# Designing a minibinder against excinuclease ABC subunit C

The target is bacterial excinuclease ABC subunit C.

Target sequence: MYDVYILQSKTSHRYYAGSTQDLANRFDEHNRGESRSTRSGIPWVVVQVEHFETRAEAMAQEKRIKSRGIARYLAGVGKQPG

Starting binder sequence: MKRFVVARGFVVPVKDEEEIERLRRRLRRFLERIAKKLNGEYWLFMVPSKKGTSVIINLEWVEE

All structures and effects described here are computed predictions, and none has been measured.

## The binder's three strands

Step 1 changes the binder's serine 54 to phenylalanine and glutamate 60 to proline, both in strand 3. Ser54 grazes target Leu23 and Ala24, while Glu60 forms a salt bridge with target Lys10. Relative to the starting sequence, the variant is predicted to bind worse. No reliable docking emerges, so the start remains the working design. Proline removes the charge and suits strands poorly, but either substitution could be responsible.

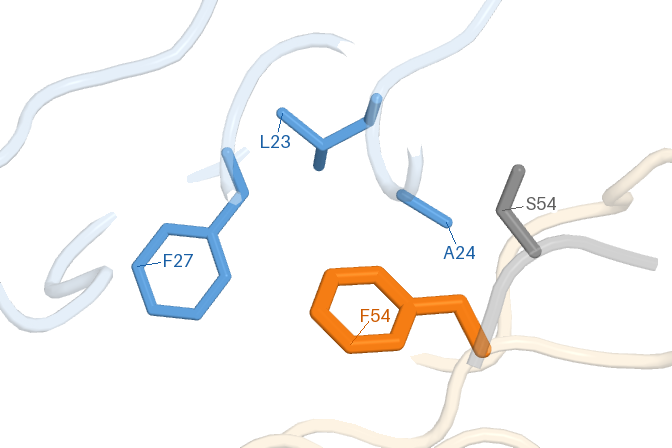
Serine 54 to phenylalanine near target Leu23, Ala24 and Phe27, with the old side chain gray, the new one orange and target residues blue. Each close-up shows one of several predicted models, with close polar atoms joined by dashes; the text counts only contacts that most of the models share.

Step 2 changes alanine 7 to glutamate and valine 11 to phenylalanine in strand 1. Ala7 rests against target Phe27, and Val11 brushes target Asp22 and Ala24. Here the predicted consequence is that binding worsens. The binder's placement becomes uncertain, and the pair is dropped. A carboxylate beside an aromatic face may be costly, though the added bulk at 11 could also matter.

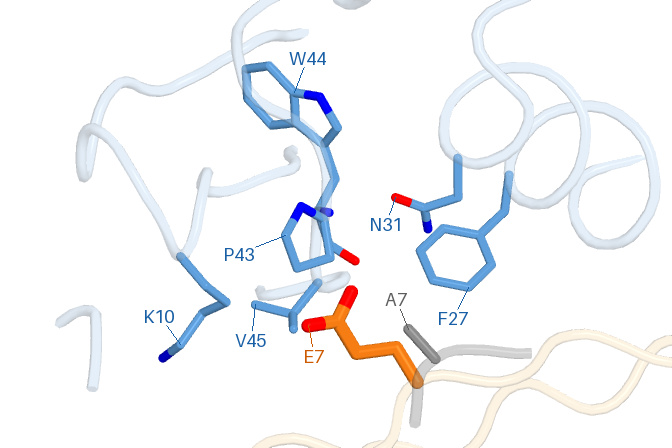
Alanine 7 to glutamate, with target Phe27, Asn31 and Trp44 among the residues drawn.

Step 3 changes arginine 8 to lysine. Arg8 makes only glancing contact with target Phe27 and Asp28. Looking at this substitution, the computed verdict is neutral. Lys8 forms a salt bridge with Asp28, but that brings no clear benefit in this setting, and the working design keeps arginine.

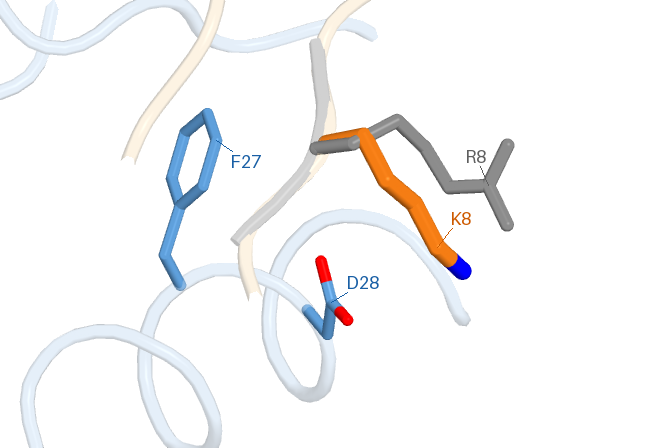
Arginine 8 to lysine beside target Phe27 and Asp28.

Step 4 changes phenylalanine 45 to alanine and serine 54 to arginine. Phe45, in strand 2, lies across target Val46, Val47 and Val49, while Ser54 skims target Leu23 and Ala24. Compared with the working design, the variant is expected to bind worse. It has no dependable pose and is discarded. Removing the ring plausibly leaves the valines uncovered, although the arginine's share is unknown.

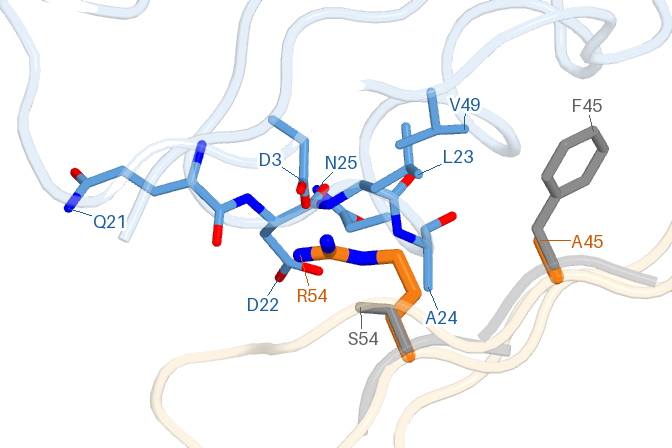
Phenylalanine 45 to alanine and serine 54 to arginine, laid onto the earlier pose near target Leu23, Ala24 and Val49.

## The target's strand edge and nearby helix

Step 5 changes asparagine 58 to serine. Asn58 touches target Val45 and hydrogen bonds to the backbone of target Val46. For this substitution, the prediction is that binding improves, and Ser58 enters the working design. Serine keeps the Val45 contact without the hydrogen bond. Meanwhile binder Trp43 gains contact with target Val45, and binder Phe45 with target Gln48. A smaller residue may let strand 2 settle closer, outweighing the lost bond.

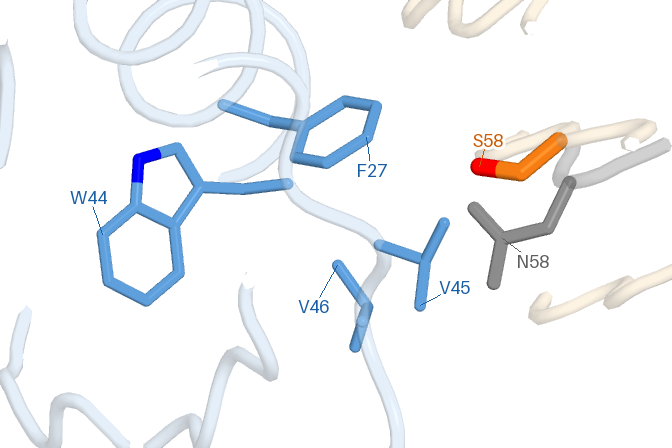
Asparagine 58 to serine among target Phe27, Trp44, Val45 and Val46.

Step 6 changes phenylalanine 10 to glutamate and serine 58 to glutamate. Binder Phe10 just reaches target Ala24, and Ser58 sits against target Val45. The modelled verdict on this pair is strongly unfavorable. Docking becomes unreliable, and neither is kept. Glu58 may crowd a charge against the valine, while losing Phe10 could disturb the binder's own fold.

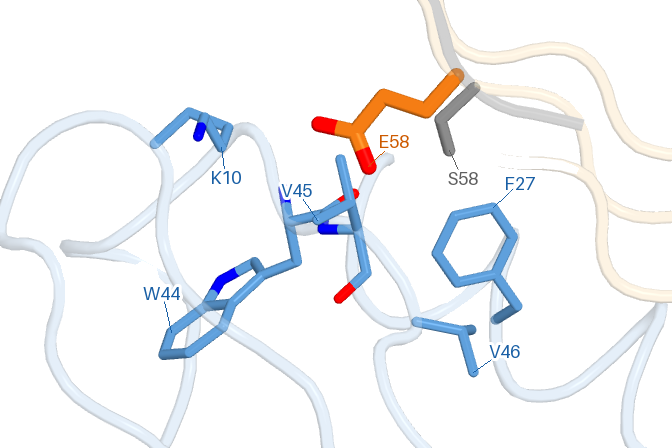
Serine 58 to glutamate, laid onto the earlier pose near target Trp44, Val45 and Val46.

Step 7 changes alanine 7 to arginine, replacing the methyl group that meets target Phe27. Relative to the working design, this variant is predicted to bind far worse. No trustworthy complex is found, and alanine stays. Because this substitution comes alone, the loss belongs to position 7, which seems unable to accommodate a long, charged side chain.

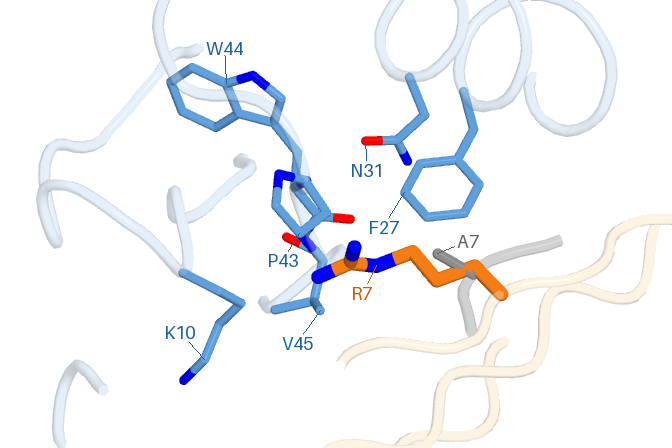
Alanine 7 to arginine, laid onto the earlier pose near target Phe27, Asn31 and Trp44.

Step 8 changes the binder's valine 47 to phenylalanine. In the working design, this strand 2 valine contacts target Leu23 and Val49. The expected consequence is that binding worsens sharply. The variant lacks a settled pose and is set aside. Both residues are hydrophobic, so the likely difficulty is fitting a rigid ring into space suited to valine.

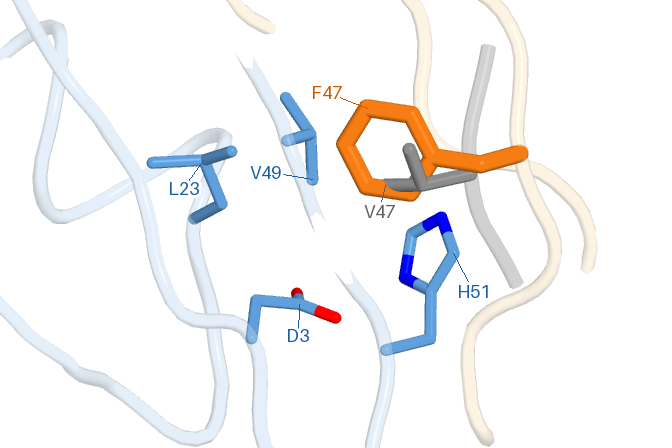
Valine 47 to phenylalanine among target Asp3, Leu23, Val49 and His51.

Step 9 changes serine 58 to valine, at the contact with target Val45. Looking at this substitution, the predicted verdict is strongly unfavorable. The binder cannot be placed with confidence, so serine remains. Pairing valine with valine sounds reasonable, but a branched, nonpolar group may fit poorly beside the target's backbone, where both asparagine and serine are tolerated.

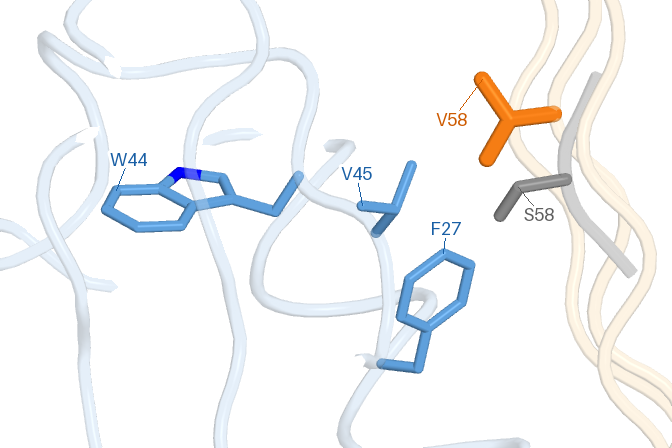
Serine 58 to valine near target Phe27, Trp44 and Val45.

Step 10 changes arginine 3 to tyrosine and alanine 7 to lysine. Binder Arg3 lightly touches target Lys10, and Ala7 meets target Phe27. Against the working design, the variant is expected to bind far worse. Its docking is uncertain, and it is dropped. Lysine echoes the long, charged arginine of step 7, making position 7 the natural suspect without clearing the tyrosine.

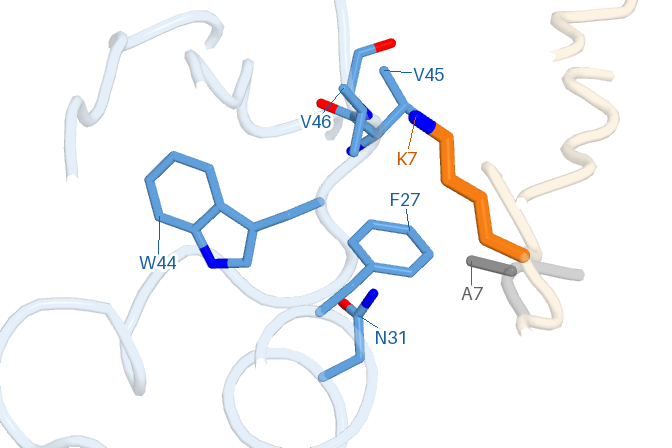
Alanine 7 to lysine, laid onto the earlier pose near target Phe27, Asn31 and Trp44.

## The hydrophobic center and its border

Step 11 changes phenylalanine 45 to leucine. The ring currently spans target Val46, Val47, Gln48 and Val49. Here the computed consequence is that binding worsens, so phenylalanine stays. Leu45 reaches only Val49. Binder Trp43 also loses target Val45, and binder Val47 loses target Leu23 and Val49. The broad ring apparently seats all of strand 2 in a way that a smaller hydrophobic group cannot.

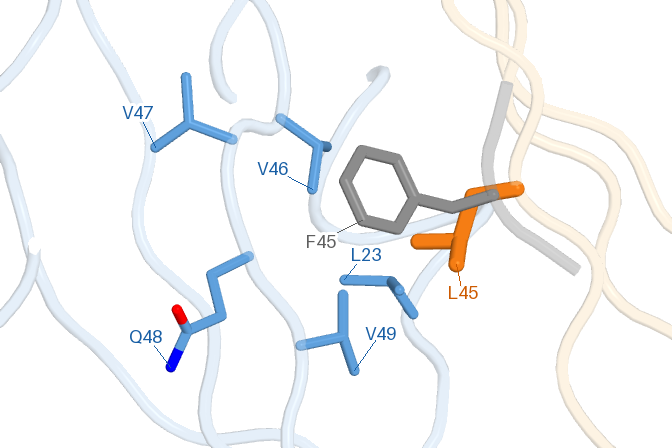
Phenylalanine 45 to leucine beside target Leu23 and the stretch from Val46 to Val49.

Step 12 changes glycine 9 to methionine. Gly9 hydrogen bonds through its backbone to target Asp28. The modelled verdict is strongly unfavorable. No stable placement is found, and glycine is retained. Methionine has the same backbone groups, so its side chain probably blocks the close approach or disfavors a conformation that glycine allows.

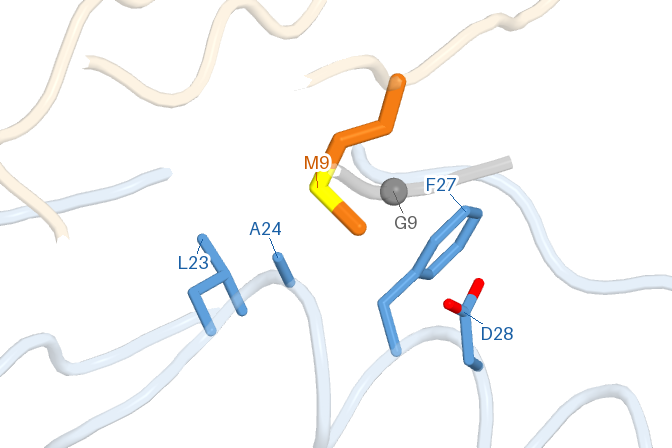
Glycine 9 to methionine near target Leu23, Ala24, Phe27 and Asp28.

Step 13 changes isoleucine 56 to phenylalanine. Ile56 nestles among target Leu23, Ala24, Phe27 and Val46. Relative to the working design, this variant is predicted to bind worse, and it is not adopted. Phe56 keeps those partners except Ala24, but the surroundings shift. Binder Ala7 reaches target Asn31, Glu41 forms a salt bridge with target Lys10, and Trp43 hydrogen bonds to the target's Val46 backbone. Binder Val5, Val47 and Ser58 lose target Lys10, Leu23 and Val45, respectively. The ring seems to push the binder into a poorer fit despite the new polar contacts.

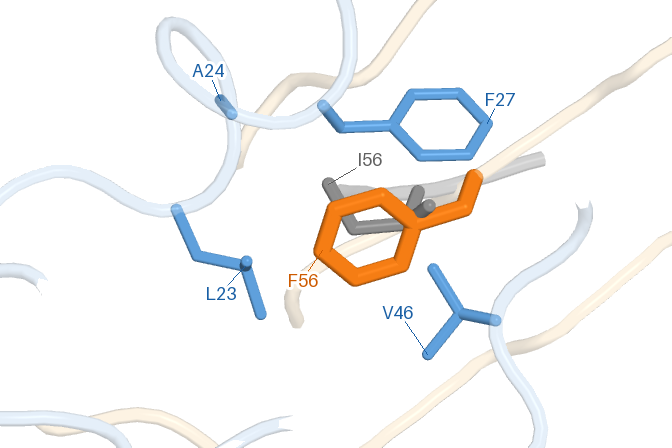
Isoleucine 56 to phenylalanine among target Leu23, Ala24, Phe27 and Val46.

Step 14 changes isoleucine 56 to valine, shortening the side chain that meets target Leu23, Ala24, Phe27 and Val46. The predicted consequence is that binding improves, and Val56 joins the working design. It too gives up Ala24, while binder Trp43 gains target Val47. Since valine and phenylalanine touch the same residues with opposite outcomes, size is the likelier explanation: a compact group may let the surfaces close together.

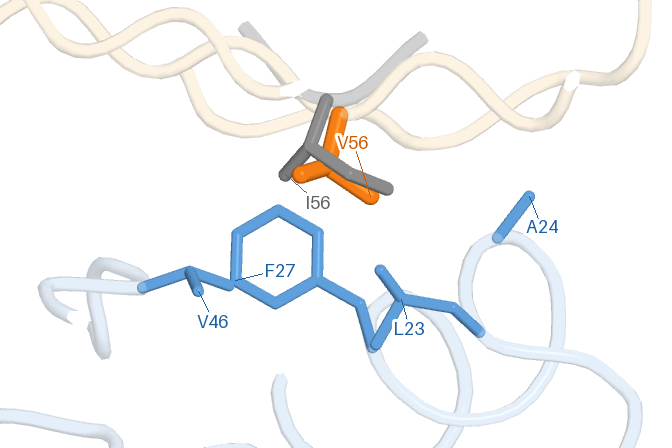
Isoleucine 56 to valine among target Leu23, Ala24, Phe27 and Val46.

## Strands 1 and 2 and their neighbors

Step 15 again changes arginine 8 to lysine, now with Ser58 and Val56 in place. Arg8 still only skims target Phe27 and Asp28. This time the computed verdict is favorable, and lysine is carried forward. The salt bridge to Asp28 appears just as in step 3, so the contacts do not explain the difference. A substitution's value may depend on the design around it.

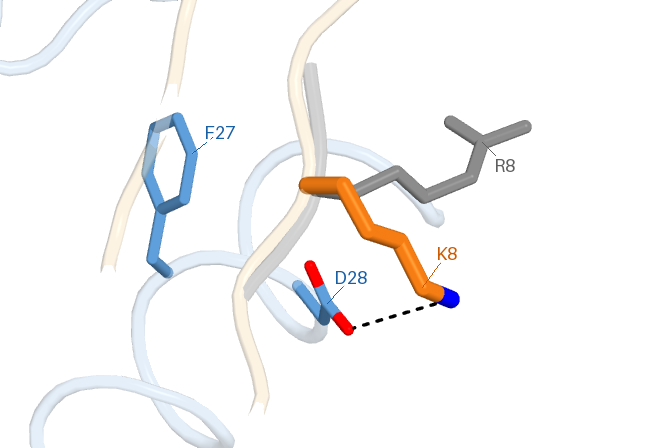
Arginine 8 to lysine next to target Phe27 and Asp28.

Step 16 changes alanine 7 to threonine and isoleucine 20 to threonine. Ala7 touches target Phe27, while Ile20, in the binder's helix, has no consistent target contact. Compared with the working design, the variant is expected to bind better, and both substitutions are kept. Thr7 retains Phe27 and also touches and hydrogen bonds to target Asn31; Thr20 remains out of contact. Binder Val47 regains target Val49, while Trp43 loses target Val47 and Glu60 loses some contact with target Lys10. Threonine's short reach, methyl and hydroxyl plausibly suit this mixed surface, though position 20 may contribute indirectly.

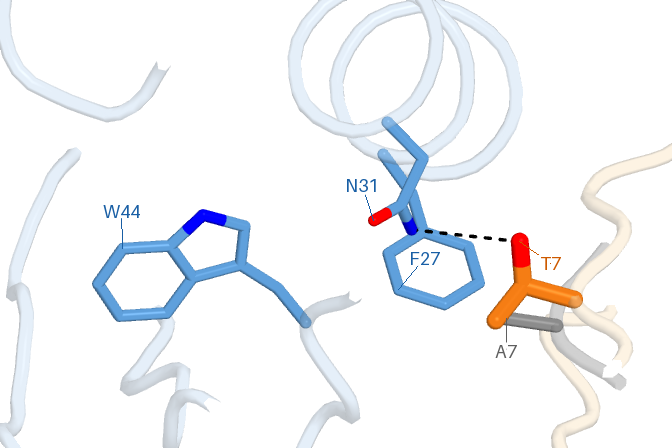
Alanine 7 to threonine beside target Phe27, Asn31 and Trp44.

Step 17 changes tryptophan 43 to glutamate and phenylalanine 45 to asparagine. Trp43 leans on target Val45, and Phe45 covers target Val46 through Val49. The expected consequence is that binding worsens greatly, so both aromatics stay. Glu43 makes no lasting contact, and Asn45 reaches only Val46. Smaller polar groups presumably cover these valines poorly, although the two losses cannot be separated.

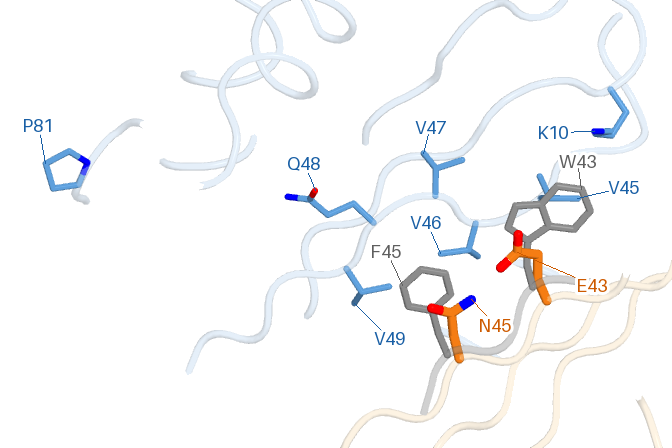
Tryptophan 43 to glutamate and phenylalanine 45 to asparagine along target Val45 to Val49.

Step 18 changes threonine 7 to glutamine and isoleucine 57 to phenylalanine. Thr7 contacts target Phe27 and hydrogen bonds to Asn31, while Ile57 grazes Phe27. Looking at the pair, the predicted verdict is strongly unfavorable, and it is discarded. Gln7 touches both partners but loses the hydrogen bond, and Phe57 remains marginal. Glutamine may be too long for the site, or the new ring may disturb the binder's core.

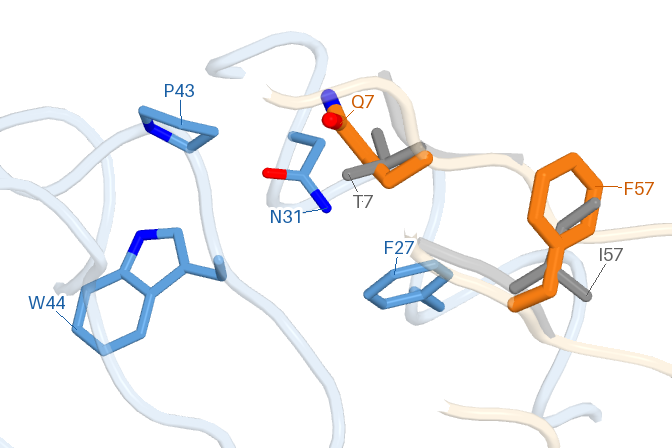
Threonine 7 to glutamine and isoleucine 57 to phenylalanine near target Phe27, Asn31, Pro43 and Trp44.

Step 19 changes lysine 2 to glutamate and valine 11 to threonine. Lys2 has no regular target partner, and Val11 brushes target Ala24. Relative to the working design, the variant is predicted to bind better, and both substitutions are adopted. Glu2 stays out of contact, while Thr11 lightly touches target Asp22 and Ala24. These slight contacts do not explain the gain.

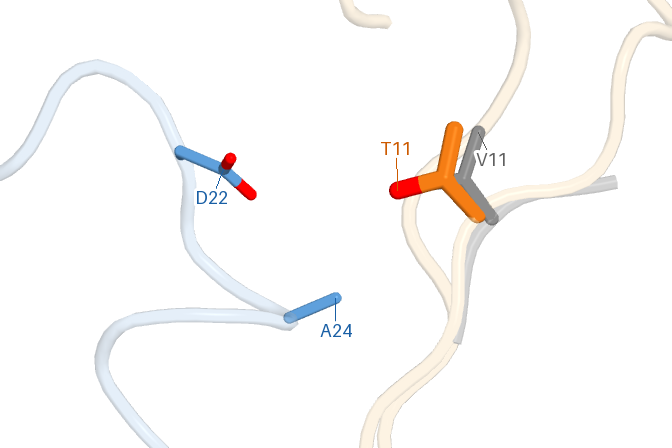
Valine 11 to threonine near target Asp22 and Ala24.

## What this target wants from a binder

The best design carries Glu2, Thr7, Lys8, Thr11, Thr20, Val56 and Ser58. It has a confidently modelled interface and is predicted to bind far better than the start.

Final binder sequence: MERFVVTKGFTVPVKDEEETERLRRRLRRFLERIAKKLNGEYWLFMVPSKKGTSVVISLEWVEE

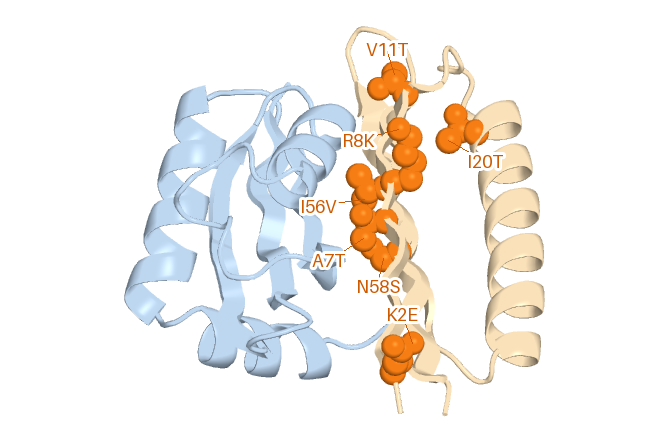
The whole final complex, with the target pale blue, the binder pale orange and side chains that differ from the start as orange spheres.

The predictions favor a closely fitted hydrophobic center. Binder position 45 wants a broad aromatic ring over target Val46 through Val49, with Trp43 alongside on target Val45. Valine suits position 47, against target Asp3, Leu23 and Val49, and position 56, against target Leu23, Phe27 and Val46. Position 58 does best with a small, polar serine beside target Val45.

Along the target's helix, the models favor a short side chain at 7, with threonine bonding to Asn31, and lysine at 8 and glycine at 9 engaging Asp28. At the margins, binder Arg3, Val5 and Glu60 gather around target Lys10, Val5 also meets target Pro43, and Pro48 rests on target Met1 and His51, though none of these binder positions is tested alone.

The predictions argue against long or charged residues at 7, a bulky side chain at 9, a smaller one at 45, aromatic rings at 47 or 56, and branching at 58.